User: The target is ubiquitin-related modifier 1 from Pleosporineae, and the starting binder is an antibody Fv.
Target: MSDDATIPITIEFSGGLEILFANQKKYNLSLPTKDESGEPATVAFLVRYLCDHIMKDPRKELFVLDDTVRPGILVLINEADWELEGEDKYQVQKDDHIMFVSTLHGG
Starting design, heavy and light chains: VH: DVQLQESGPSLVKPSQTLSLTCSVTGDLSLFTKWSWIRKFPGNRLEYMGFVIGRGITVYNPSLKSRISITRDTSKNQYYLDLNSVTTEDTATYYCANDDMDYWGQGTLVTVSA VL: DIVLTQSPATLSVTPGNSVSLSCRASQSVLEGLHWYQQKSHESPRLLIKYVSELASGIPSRFSGSGSGTDFTLSINSVETEDFGMYFCQQDLLASTTFGGGTKLEIK

Here is the predicted structure of the unmutated complex.
Amino acid sequence: MSDDATIPITIEFSGGLEILFANQKKYNLSLPTKDESGEPATVAFLVRYLCDHIMKDPRKELFVLDDTVRPGILVLINEADWELEGEDKYQVQKDDHIMFVSTLHGG
Amino acid sequence: DVQLQESGPSLVKPSQTLSLTCSVTGDLSLFTKWSWIRKFPGNRLEYMGFVIGRGITVYNPSLKSRISITRDTSKNQYYLDLNSVTTEDTATYYCANDDMDYWGQGTLVTVSA
Amino acid sequence: DIVLTQSPATLSVTPGNSVSLSCRASQSVLEGLHWYQQKSHESPRLLIKYVSELASGIPSRFSGSGSGTDFTLSINSVETEDFGMYFCQQDLLASTTFGGGTKLEIK
């Protein structure tokens, strides 16, 4: 069957997030180009996809809050802070490198 | 096959800015975070912060008003600036890679009048 | 802040005997607990990552165990090259902190 409905991307985890993903920091994924509703795949969809298909740990609250990454997670899209790219609404592109970095400094 | 080397002055006066360079050689990714750590007299280690990507930084809150970590990708160099130093900033300073399995040799910086 | 408390502060041992070093976290760090060795005039050396995984090149006489808040580094049959400082470090989901260290010295 055709794979024209997916795009290759690289996902990286750091700051301990990799614990939720079998201690594997780097994933090469074939991401569906459409979300559950048939709309173009965004970072919001990517986050759900990671939770549903990649995450091995049941503690989703350590990664997600209110349908987006929890506060204290940096998201880098191709070395840039996702705030510069539209945050969770950014439409994922072929060969994107998206990194999730937990950054909460506890007191 | 990654090598890190800290460099900078060994003596800094109080109220001045402590400035250090980490020079990195070997096969490097622009997606690696680069950390600064210091060891105080008495063997206490303190994580200071990191830089990643195009200069995105995260700092230890205890240092946030005084610290700056920057990078020069063309030279594979990473910089630490710590403003308004006191004698309490006397420590051995290290840079380290993402996994902290590669560390520089460390450089002792003494803050003294 | 997550506080890591290491005990004992100093541990004297005759080479050939076995020892255990304790690290206790003020709150759960999951599996994000790592161990470092530092000998005089050297940089820290990673020994154990993710509680129990030996770092590359580390002898099998080193082992780690524990979960959540209570962690142990064990050295089976201590060798003279093992004397020095041992630090636990947590890198869970944002914060990076170190324990106060245990000095392992010859009895």
């Amino acid at each position: 069957m055709s794979d024209d409905a997916t795009i290759p991307i690289t996902i990286e985890f750091s700051g301990g997030l990799e614990i939720l993903f079998a201690n594997q920091k780097k994933y090469n994924l074939s991401l569906p180009t459409k979300d559950e509703s048939g709309e173009p795949a965004t970072v919001a969809f990517l986050v759900r996809y990671l939770c549903d298909h990649i995450m091995k740990d049941p503690r989703k609250e350590l990664f997600v809050l209110d349908d987006t990454v929890r506060p204290g997670i940096l998201v880098l899209i191709n070395e840039a802070d996702w705030e510069l790219e539209g945050e969770d609404k950014y439409q994922v592109q072929k060969d994107d490198h998206i990194m999730f970095v937990s950054t909460l400094h506890g007191g | 096959d990654v090598q890190l080397q800290e460099s900078g002055p060994s003596l800094v006066k109080p109220s001045q800015t402590l400035s250090l360079t980490c020079s990195v050689t070997g096969d490097l990714s622009l997606f690696t975070k680069w950390s600064w750590i210091r060891k105080f007299p008495g063997n206490r280690l303190e994580y200071m912060g990191f830089v990643i990507g195009r200069g995105i930084t995260v700092y230890n809150p205890s240092l946030k008003s005084r610290i700056s970590i920057t990078r020069d990708t063309s030279k594979n160099q990473y910089y630490l600036d710590l403003n308004s130093v006191t004698t309490e900033d006397t420590a051995t300073y290290y840079c380290a890679n993402d996994d902290m399995d590669y560390w520089g040799q460390g450089t002792l910086v003494t803050v003294s009048a | 802040d997550i506080v890591l408390t290491q005990s004992p502060a100093t541990l004297s041992v005759t080479p050939g005997n076995s020892v255990s070093l304790s690290c206790r976290a003020s709150q759960s760090v999951l599996e994000g607990l790592h161990w470092y060795q530092q000998k005089s005039h050297e940089s820290p050396r990673l020994l154990i990552k993710y509680v129990s995984e030996l770092a590359s090149g580390i002898p099998s006489r080193f082992s780690g165990s524990g979960s959540g808040t209570d962690f142990t580094l064990s050295i089976n049959s201590v060798e003279t090259e093992d004397f020095g400082m041992y630090f636990c470090q947590q890198d869970l989901l944002a914060s990076t902190t170190f324990g106060g260290g245990t000095k392992l010295e010859i009895k």
How does it sit?

Advisor: Both chains contact the target. On the heavy chain, Ile52 and Ile56 pack against the target's Leu76, Arg54 holds Asn78 and Glu79, and Asp98 and Asp99 form salt bridges with Lys25. On the light chain, Glu31 pairs with the target's Arg59, Tyr50 sits on Glu18, Ile19 and Asn23, and Leu93 packs on Leu17 and Leu62. Residues are counted straight along each chain. The binding labels here derive from scoring the interfaces of predicted structures; nothing is measured. The starting design is the first reference.

User: Trial 1 makes the heavy-chain change R54Y, in CDR-H2. Arg54 hydrogen-bonds to the backbone of the target's Asn78, pairs backbone to backbone with Glu79 and packs on Glu79. Would R54Y help or hurt the interaction?

Advisor: Hurt, the prediction says, by a plain margin. Tyr54 still packs on Glu79, but both hydrogen bonds are gone. Losing a positive charge beside an acidic residue probably contributes. The reference stays as it was.

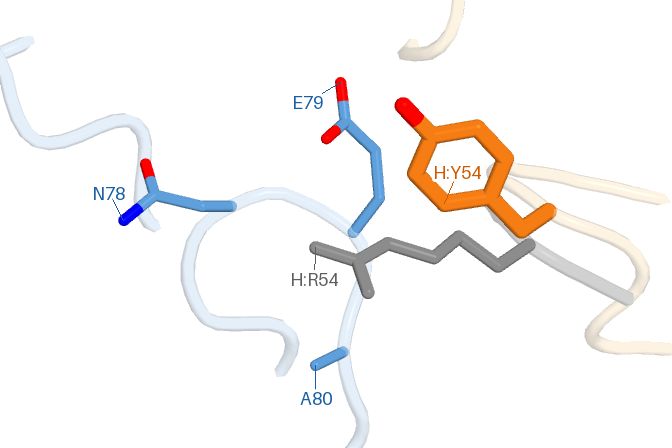
Heavy R54Y near the target's Asn78, Glu79 and Ala80, with the old side chain gray, the new one orange and the target blue. Each close-up shows one of several predicted models, with close polar atoms joined by dashes; the discussion ignores those that don't recur across predictions.

User: Trial 2 joins two light-chain changes, G32L in CDR-L1 and L93Y in CDR-L3. Gly32 only grazes the target's Ile19; Leu93 packs on Leu17 and Leu62 and has backbone hydrogen bonds with Gly15 and Ser102. Which binds more tightly, the variant or the reference?

Advisor: The variant, by prediction, and plainly so. Leu32 now packs on Gly16 and Ile19, while Tyr93 packs on Thr103 and Leu104 and pairs through its backbone with Gly15 and Leu104. The pose shifts too, bringing heavy Arg71 into a salt bridge with Glu79. More nonpolar and aromatic surface may help, but the two changes can't be separated. Both carry forward in the new reference.

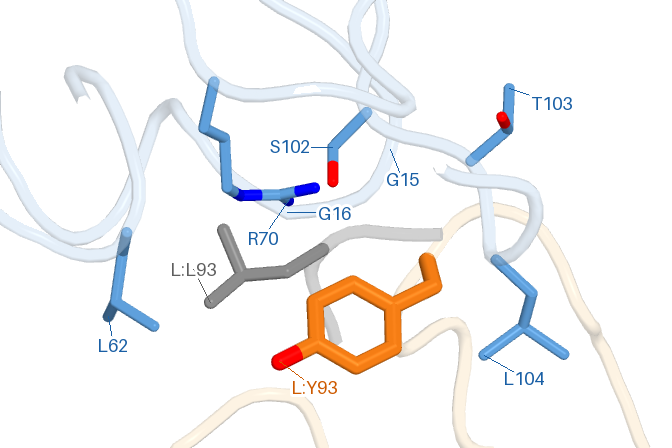
Light L93Y with the target's Gly15, Leu62, Thr103 and Leu104 among the residues drawn.

User: Trial 3 puts heavy R54Y on this new reference, where Arg54 pairs backbone to backbone with Glu79 and packs on it. Is binding tightened or loosened?

Advisor: Loosened, and by a large margin, in the prediction. The pose shifts, Tyr54 keeps no steady contact with the target, and Arg71 loses its salt bridge with Glu79. Again, a positive charge facing Glu79 has been given up, a likely part of the cost. The reference is unchanged.

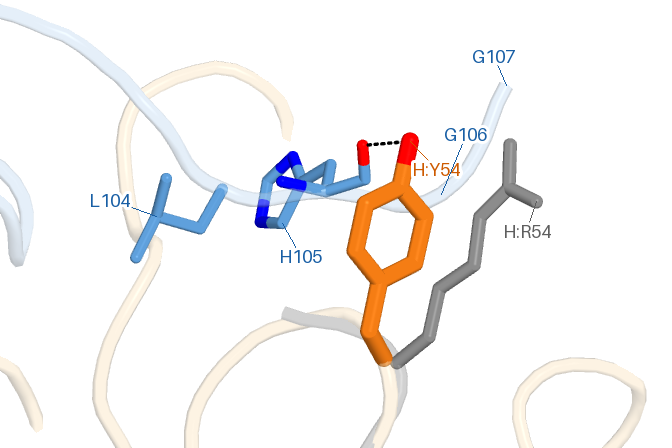
Heavy R54Y, the old binder laid onto the new pose, with the target's Leu104, His105, Gly106 and Gly107.

User: Trial 4 is heavy I52K, in CDR-H2. Ile52 packs on the target's Leu76 and Met99. I need a binder at least as good as the reference; does this clear the bar?

Advisor: No, it is predicted to fall far short. The modelled placement is too uncertain to read new contacts from. A charged lysine is probably a poor replacement for a greasy side chain between Leu76 and Met99. Ile52 stays.

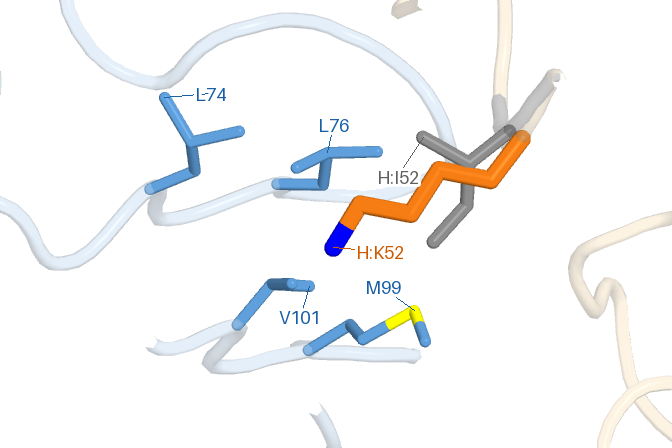
Heavy I52K, laid onto the earlier design's pose, with the target's Leu74, Leu76, Met99 and Val101.

User: Trial 5 combines heavy G53R, in CDR-H2, with light D91T, in CDR-L3. Gly53 lightly touches the target's Leu76 and Glu79; Asp91 sits near Glu18, negative beside negative. Help or hurt?

Advisor: Hurt, and badly, according to the prediction. No reliable placement emerges, so the contacts don't explain the drop, and neither change can be singled out. The reference holds.

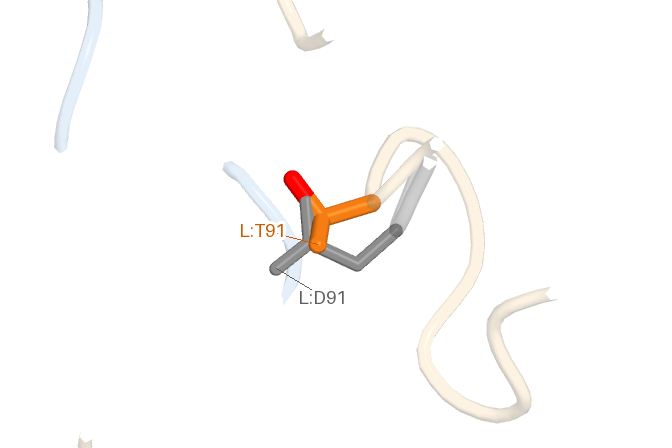
Light D91T, laid onto the earlier design's pose, with no target residue close enough to be drawn.

User: Trial 6 pairs heavy L30P, in CDR-H1, with light L32N. Heavy Leu30 has no steady contact; light Leu32 packs on the target's Gly16 and Ile19. Compared with the reference, which is tighter?

Advisor: The reference, by a wide predicted margin. Pro30 gains packing on Glu79, but Asn32 merely brushes Gly16, and the shifted pose costs light Tyr93 its backbone pairing with Gly15. Swapping a nonpolar side chain for a polar one beside Ile19 may matter, though the proline could share the blame. Neither change is kept.

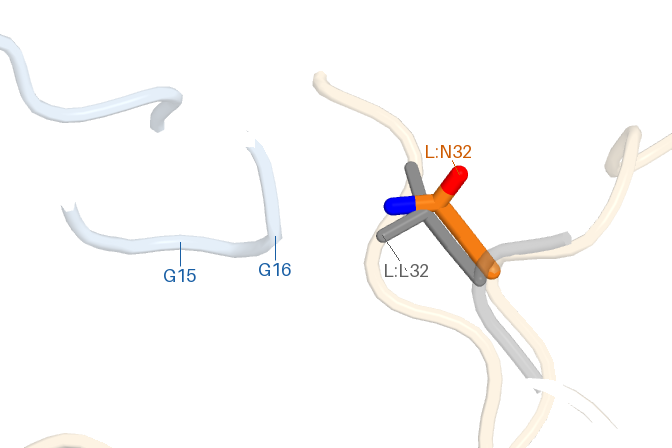
Light L32N, the old binder laid onto the new pose, with the target's Gly15 and Gly16.

User: Trial 7 tries heavy L30Y alone, with Leu30 still lacking a steady contact. Tightened or loosened?

Advisor: Seemingly neither; the two are predicted to be about level. Tyr30 packs on the target's His97, yet this added contact brings no clear gain. Leu30 remains in the reference.

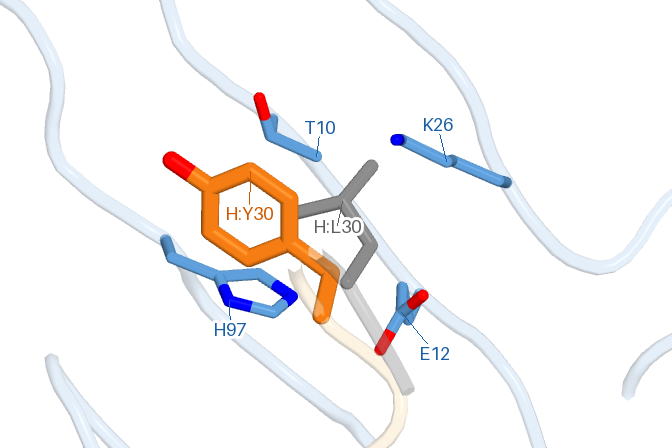
Heavy L30Y with the target's Thr10, Glu12, Lys26 and His97.

User: Trial 8 is light A94S, in CDR-L3. Ala94 makes only slight contact with the target's Gly15 and Ser102. Does the variant at least match the reference?

Advisor: Yes, and it plainly surpasses it in the prediction. Ser94 hydrogen-bonds to the backbone of Ser102 and also pairs with it backbone to backbone. The small hydroxyl, which alanine lacks, is the likely benefit. A94S joins the reference.

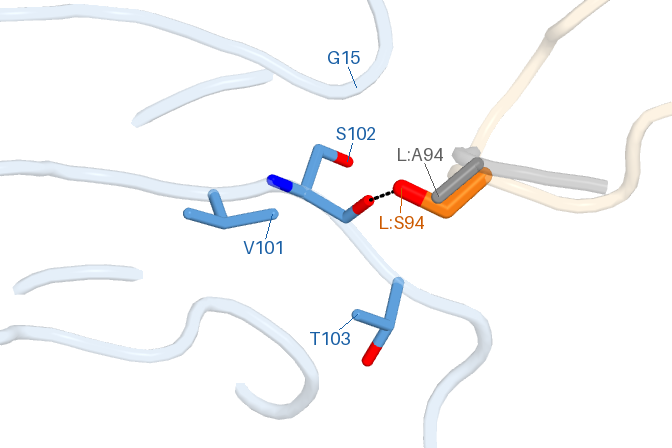
Light A94S with the target's Gly15, Val101, Ser102 and Thr103.

User: Trial 9 returns to heavy Ile52, which packs on the target's Leu76 and Met99, with I52V. Help or hurt?

Advisor: Help, by a plain predicted margin. Val52 packs on the same two residues, so the listed contacts don't explain the gain. Valine is slightly smaller but still nonpolar, which at least suits these neighbors. I52V is carried forward.

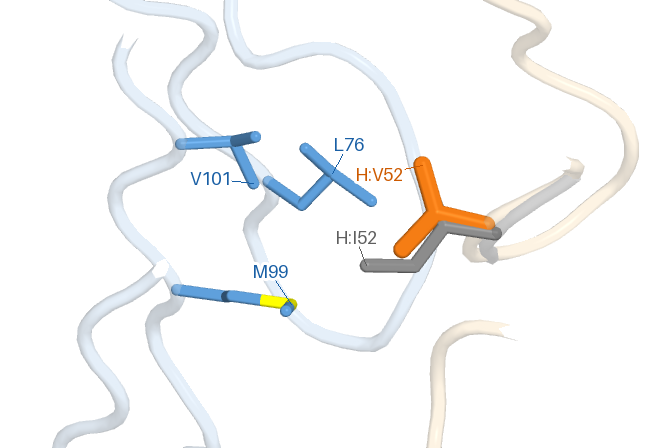
Heavy I52V with the target's Leu76, Met99 and Val101.

User: Trial 10 is heavy L28T, in CDR-H1, where Leu28 has no steady contact with the target. Which binds more tightly, variant or reference?

Advisor: Neither; they look equivalent in the prediction. Thr28 has no steady contact either, which fits a position away from the interface. Light Glu53 loses its hydrogen bond to the target's Asn23, without a visible penalty. Leu28 stays.

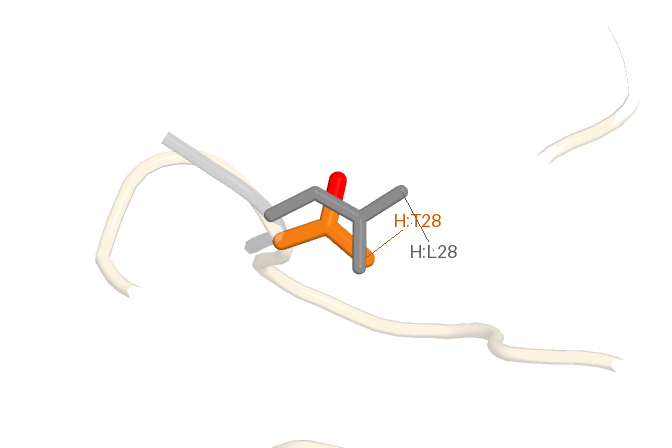
Heavy L28T, with no target residue close enough to be drawn.

User: Trial 11 is light Y50W, in CDR-L2. Tyr50 hydrogen-bonds to the target's Glu18 and packs on Glu18, Ile19 and Asn23. Tightened or loosened?

Advisor: Loosened, with a large predicted drop. The new side chain has no dependable placement. Tryptophan is also aromatic, but it is bulkier and lacks tyrosine's hydroxyl, so size or the lost hydroxyl may be to blame. Tyr50 stays.

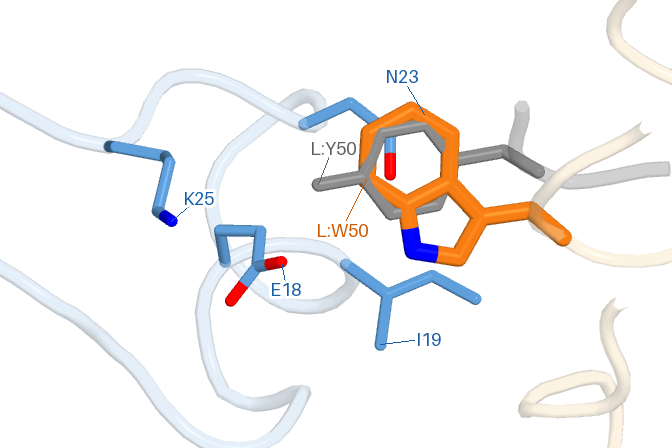
Light Y50W with the target's Glu18, Ile19, Asn23 and Lys25.

User: Trial 12 is heavy T32H, in CDR-H1. Thr32 hydrogen-bonds to the target's Glu12. Does the variant clear the bar set by the reference?

Advisor: Yes, it is predicted to match it, no more. His32 gives up that hydrogen bond and only skims Glu79, and light Glu53 loses its bond to Asn23. The contacts don't show what compensates. Thr32 is retained.

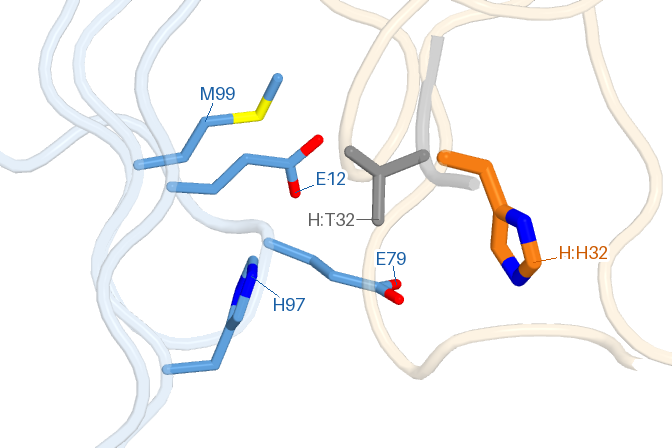
Heavy T32H with the target's Glu12, Glu79, His97 and Met99.

User: Trial 13 combines heavy R54Y and V58H, both in CDR-H2. Arg54 again bonds to the backbone of the target's Asn78 and holds Glu79; Val58 lightly touches Leu74 and Thr103. Help or hurt?

Advisor: Hurt, severely, in the prediction. Neither new side chain is placed reliably. Losing the charge opposite Glu79 may contribute, but this trial can't divide the damage between the changes. The reference stands.

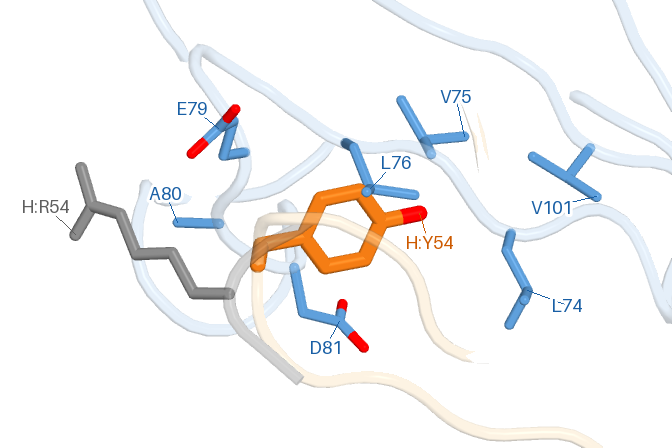
Heavy R54Y, laid onto the earlier design's pose, with Leu76, Glu79 and Asp81 among the target residues drawn.

User: Trial 14 isolates heavy V58H, with Val58 still lightly touching Leu74 and Thr103. Variant or reference?

Advisor: The reference, by a large predicted margin. His58 actually packs on Thr103, so contact alone doesn't account for the loss; histidine's more polar ring is one possible reason. Val58 stays.

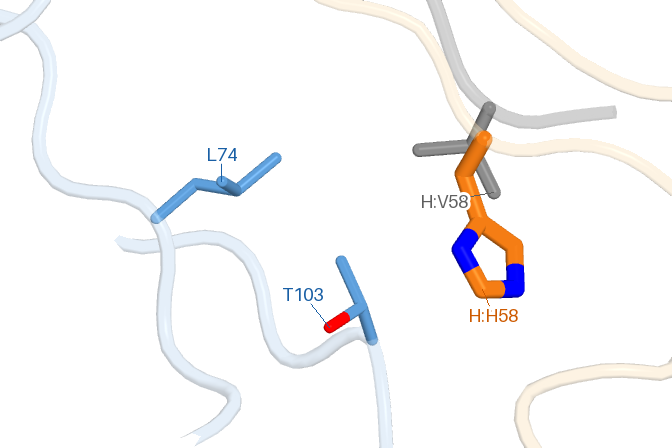
Heavy V58H with the target's Leu74 and Thr103.

User: Trial 15 is light Y50D, replacing the tyrosine that bonds to Glu18 and packs on Glu18, Ile19 and Asn23. Is binding tightened or loosened?

Advisor: Loosened, again heavily, by prediction. The pose shifts and Asp50 barely reaches the target's Asn28. Aspartate lacks the aromatic ring and brings a negative charge to a spot that faced Glu18, a likely mismatch. The reference keeps Tyr50.

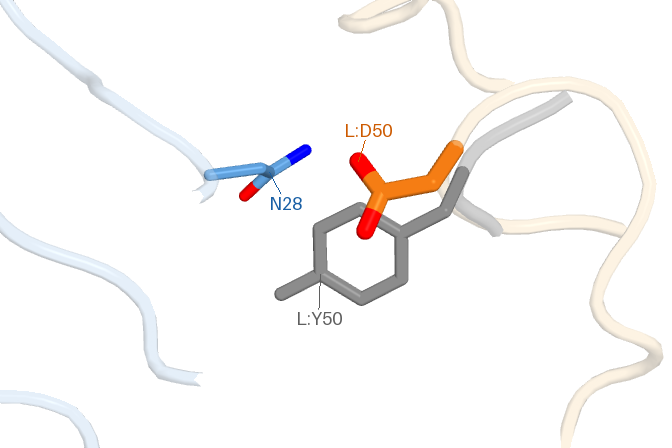
Light Y50D, the old binder laid onto the new pose, with the target's Asn28.

User: Trial 16 is heavy I56N, in CDR-H2. Ile56 packs on the target's Leu76 and Asp81. Is this at least as good as the reference?

Advisor: Yes, it is predicted to match it. Asn56 hydrogen-bonds to Asp81, so a polar contact may be making up for the lost nonpolar packing. Ile56 remains.

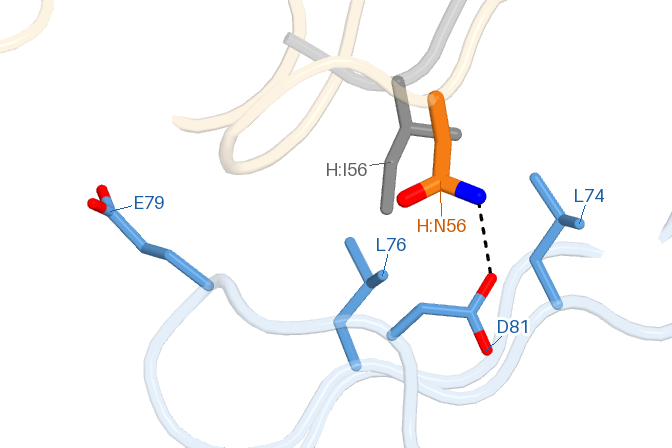
Heavy I56N with the target's Leu74, Leu76, Glu79 and Asp81.

User: Trial 17 joins heavy K33I, in CDR-H1, with R54Y. Lys33 hydrogen-bonds to the target's Ser14; Arg54 makes its usual contacts with Asn78 and Glu79. Help or hurt?

Advisor: Hurt, plainly, in the prediction. Ile33 packs on Met99 and Val101, while Tyr54 keeps only the backbone pairing with Glu79. Loss of the arginine's charge is a plausible factor, but K33I isn't isolated, so its share is unknown. Neither change is kept.

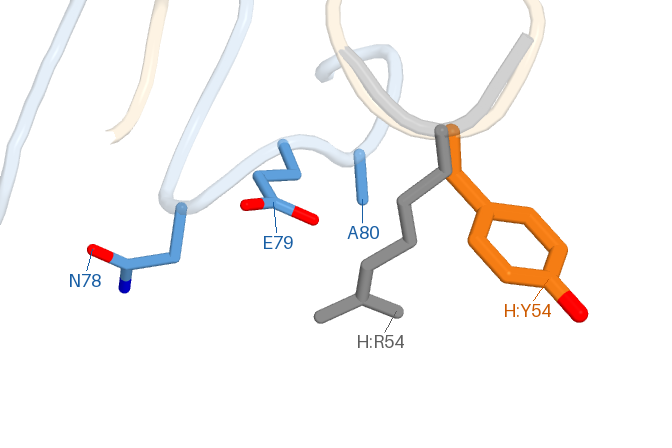
Heavy R54Y with the target's Asn78, Glu79 and Ala80.

User: Trial 18 is heavy V58F, at the valine that lightly touches Leu74 and Thr103. Which is tighter, the variant or the reference?

Advisor: Neither; the prediction puts them level. Phe58 packs on Thr103, much as His58 does, without the large loss. That suggests nonpolar character matters more here than small size. Val58 stays.

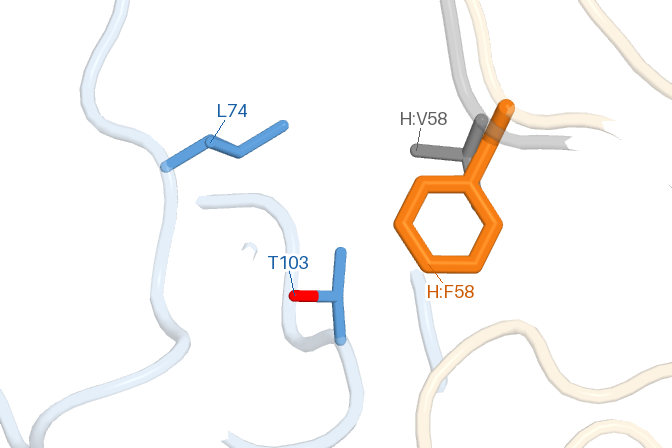
Heavy V58F with the target's Leu74 and Thr103.

User: So which design is best overall, and what does this target want from a binder?

Advisor: The best is the reference set in trial 9, carrying heavy I52V and light G32L, L93Y and A94S. It is predicted to bind far better than the starting design.
Best design: VH: DVQLQESGPSLVKPSQTLSLTCSVTGDLSLFTKWSWIRKFPGNRLEYMGFVVGRGITVYNPSLKSRISITRDTSKNQYYLDLNSVTTEDTATYYCANDDMDYWGQGTLVTVSA VL: DIVLTQSPATLSVTPGNSVSLSCRASQSVLELLHWYQQKSHESPRLLIKYVSELASGIPSRFSGSGSGTDFTLSINSVETEDFGMYFCQQDLYSSTTFGGGTKLEIK

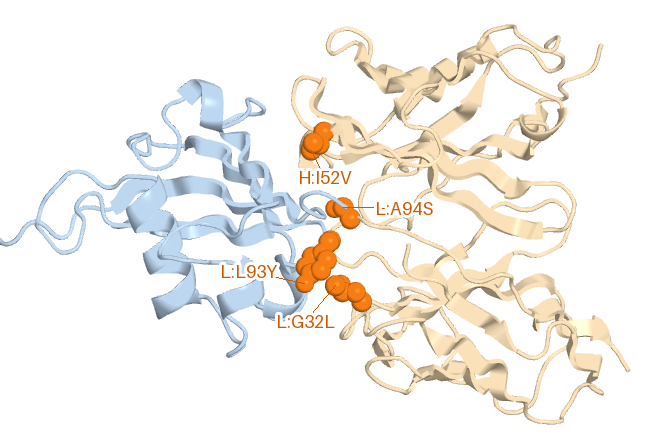
The whole complex, target pale blue and binder pale orange, with the side chains that differ from the start as orange spheres.

The predictions favor a mostly nonpolar heavy-chain patch with a charged edge. Position 52 needs a modest nonpolar side chain against Leu76 and Met99: valine does better than isoleucine, and lysine does badly. Position 58 accepts valine or phenylalanine but not histidine. Position 56 tolerates either isoleucine or asparagine. Arginine at 54 is worth keeping beside Asn78 and Glu79, since tyrosine loses ground both times it is tried alone.

On the light chain, keep Tyr50 against Glu18, Ile19 and Asn23; neither tryptophan nor aspartate replaces it. Serine at 94 suits the backbone of Ser102. Leucine at 32 and tyrosine at 93 look favorable, but they arrive together, so their separate worth is unsettled. Heavy positions 28, 30 and 32 look more forgiving, though L30P is tested only alongside L32N. Above all, avoid placing charge against Leu76 and Met99, or negative charge near Glu18 at light position 50.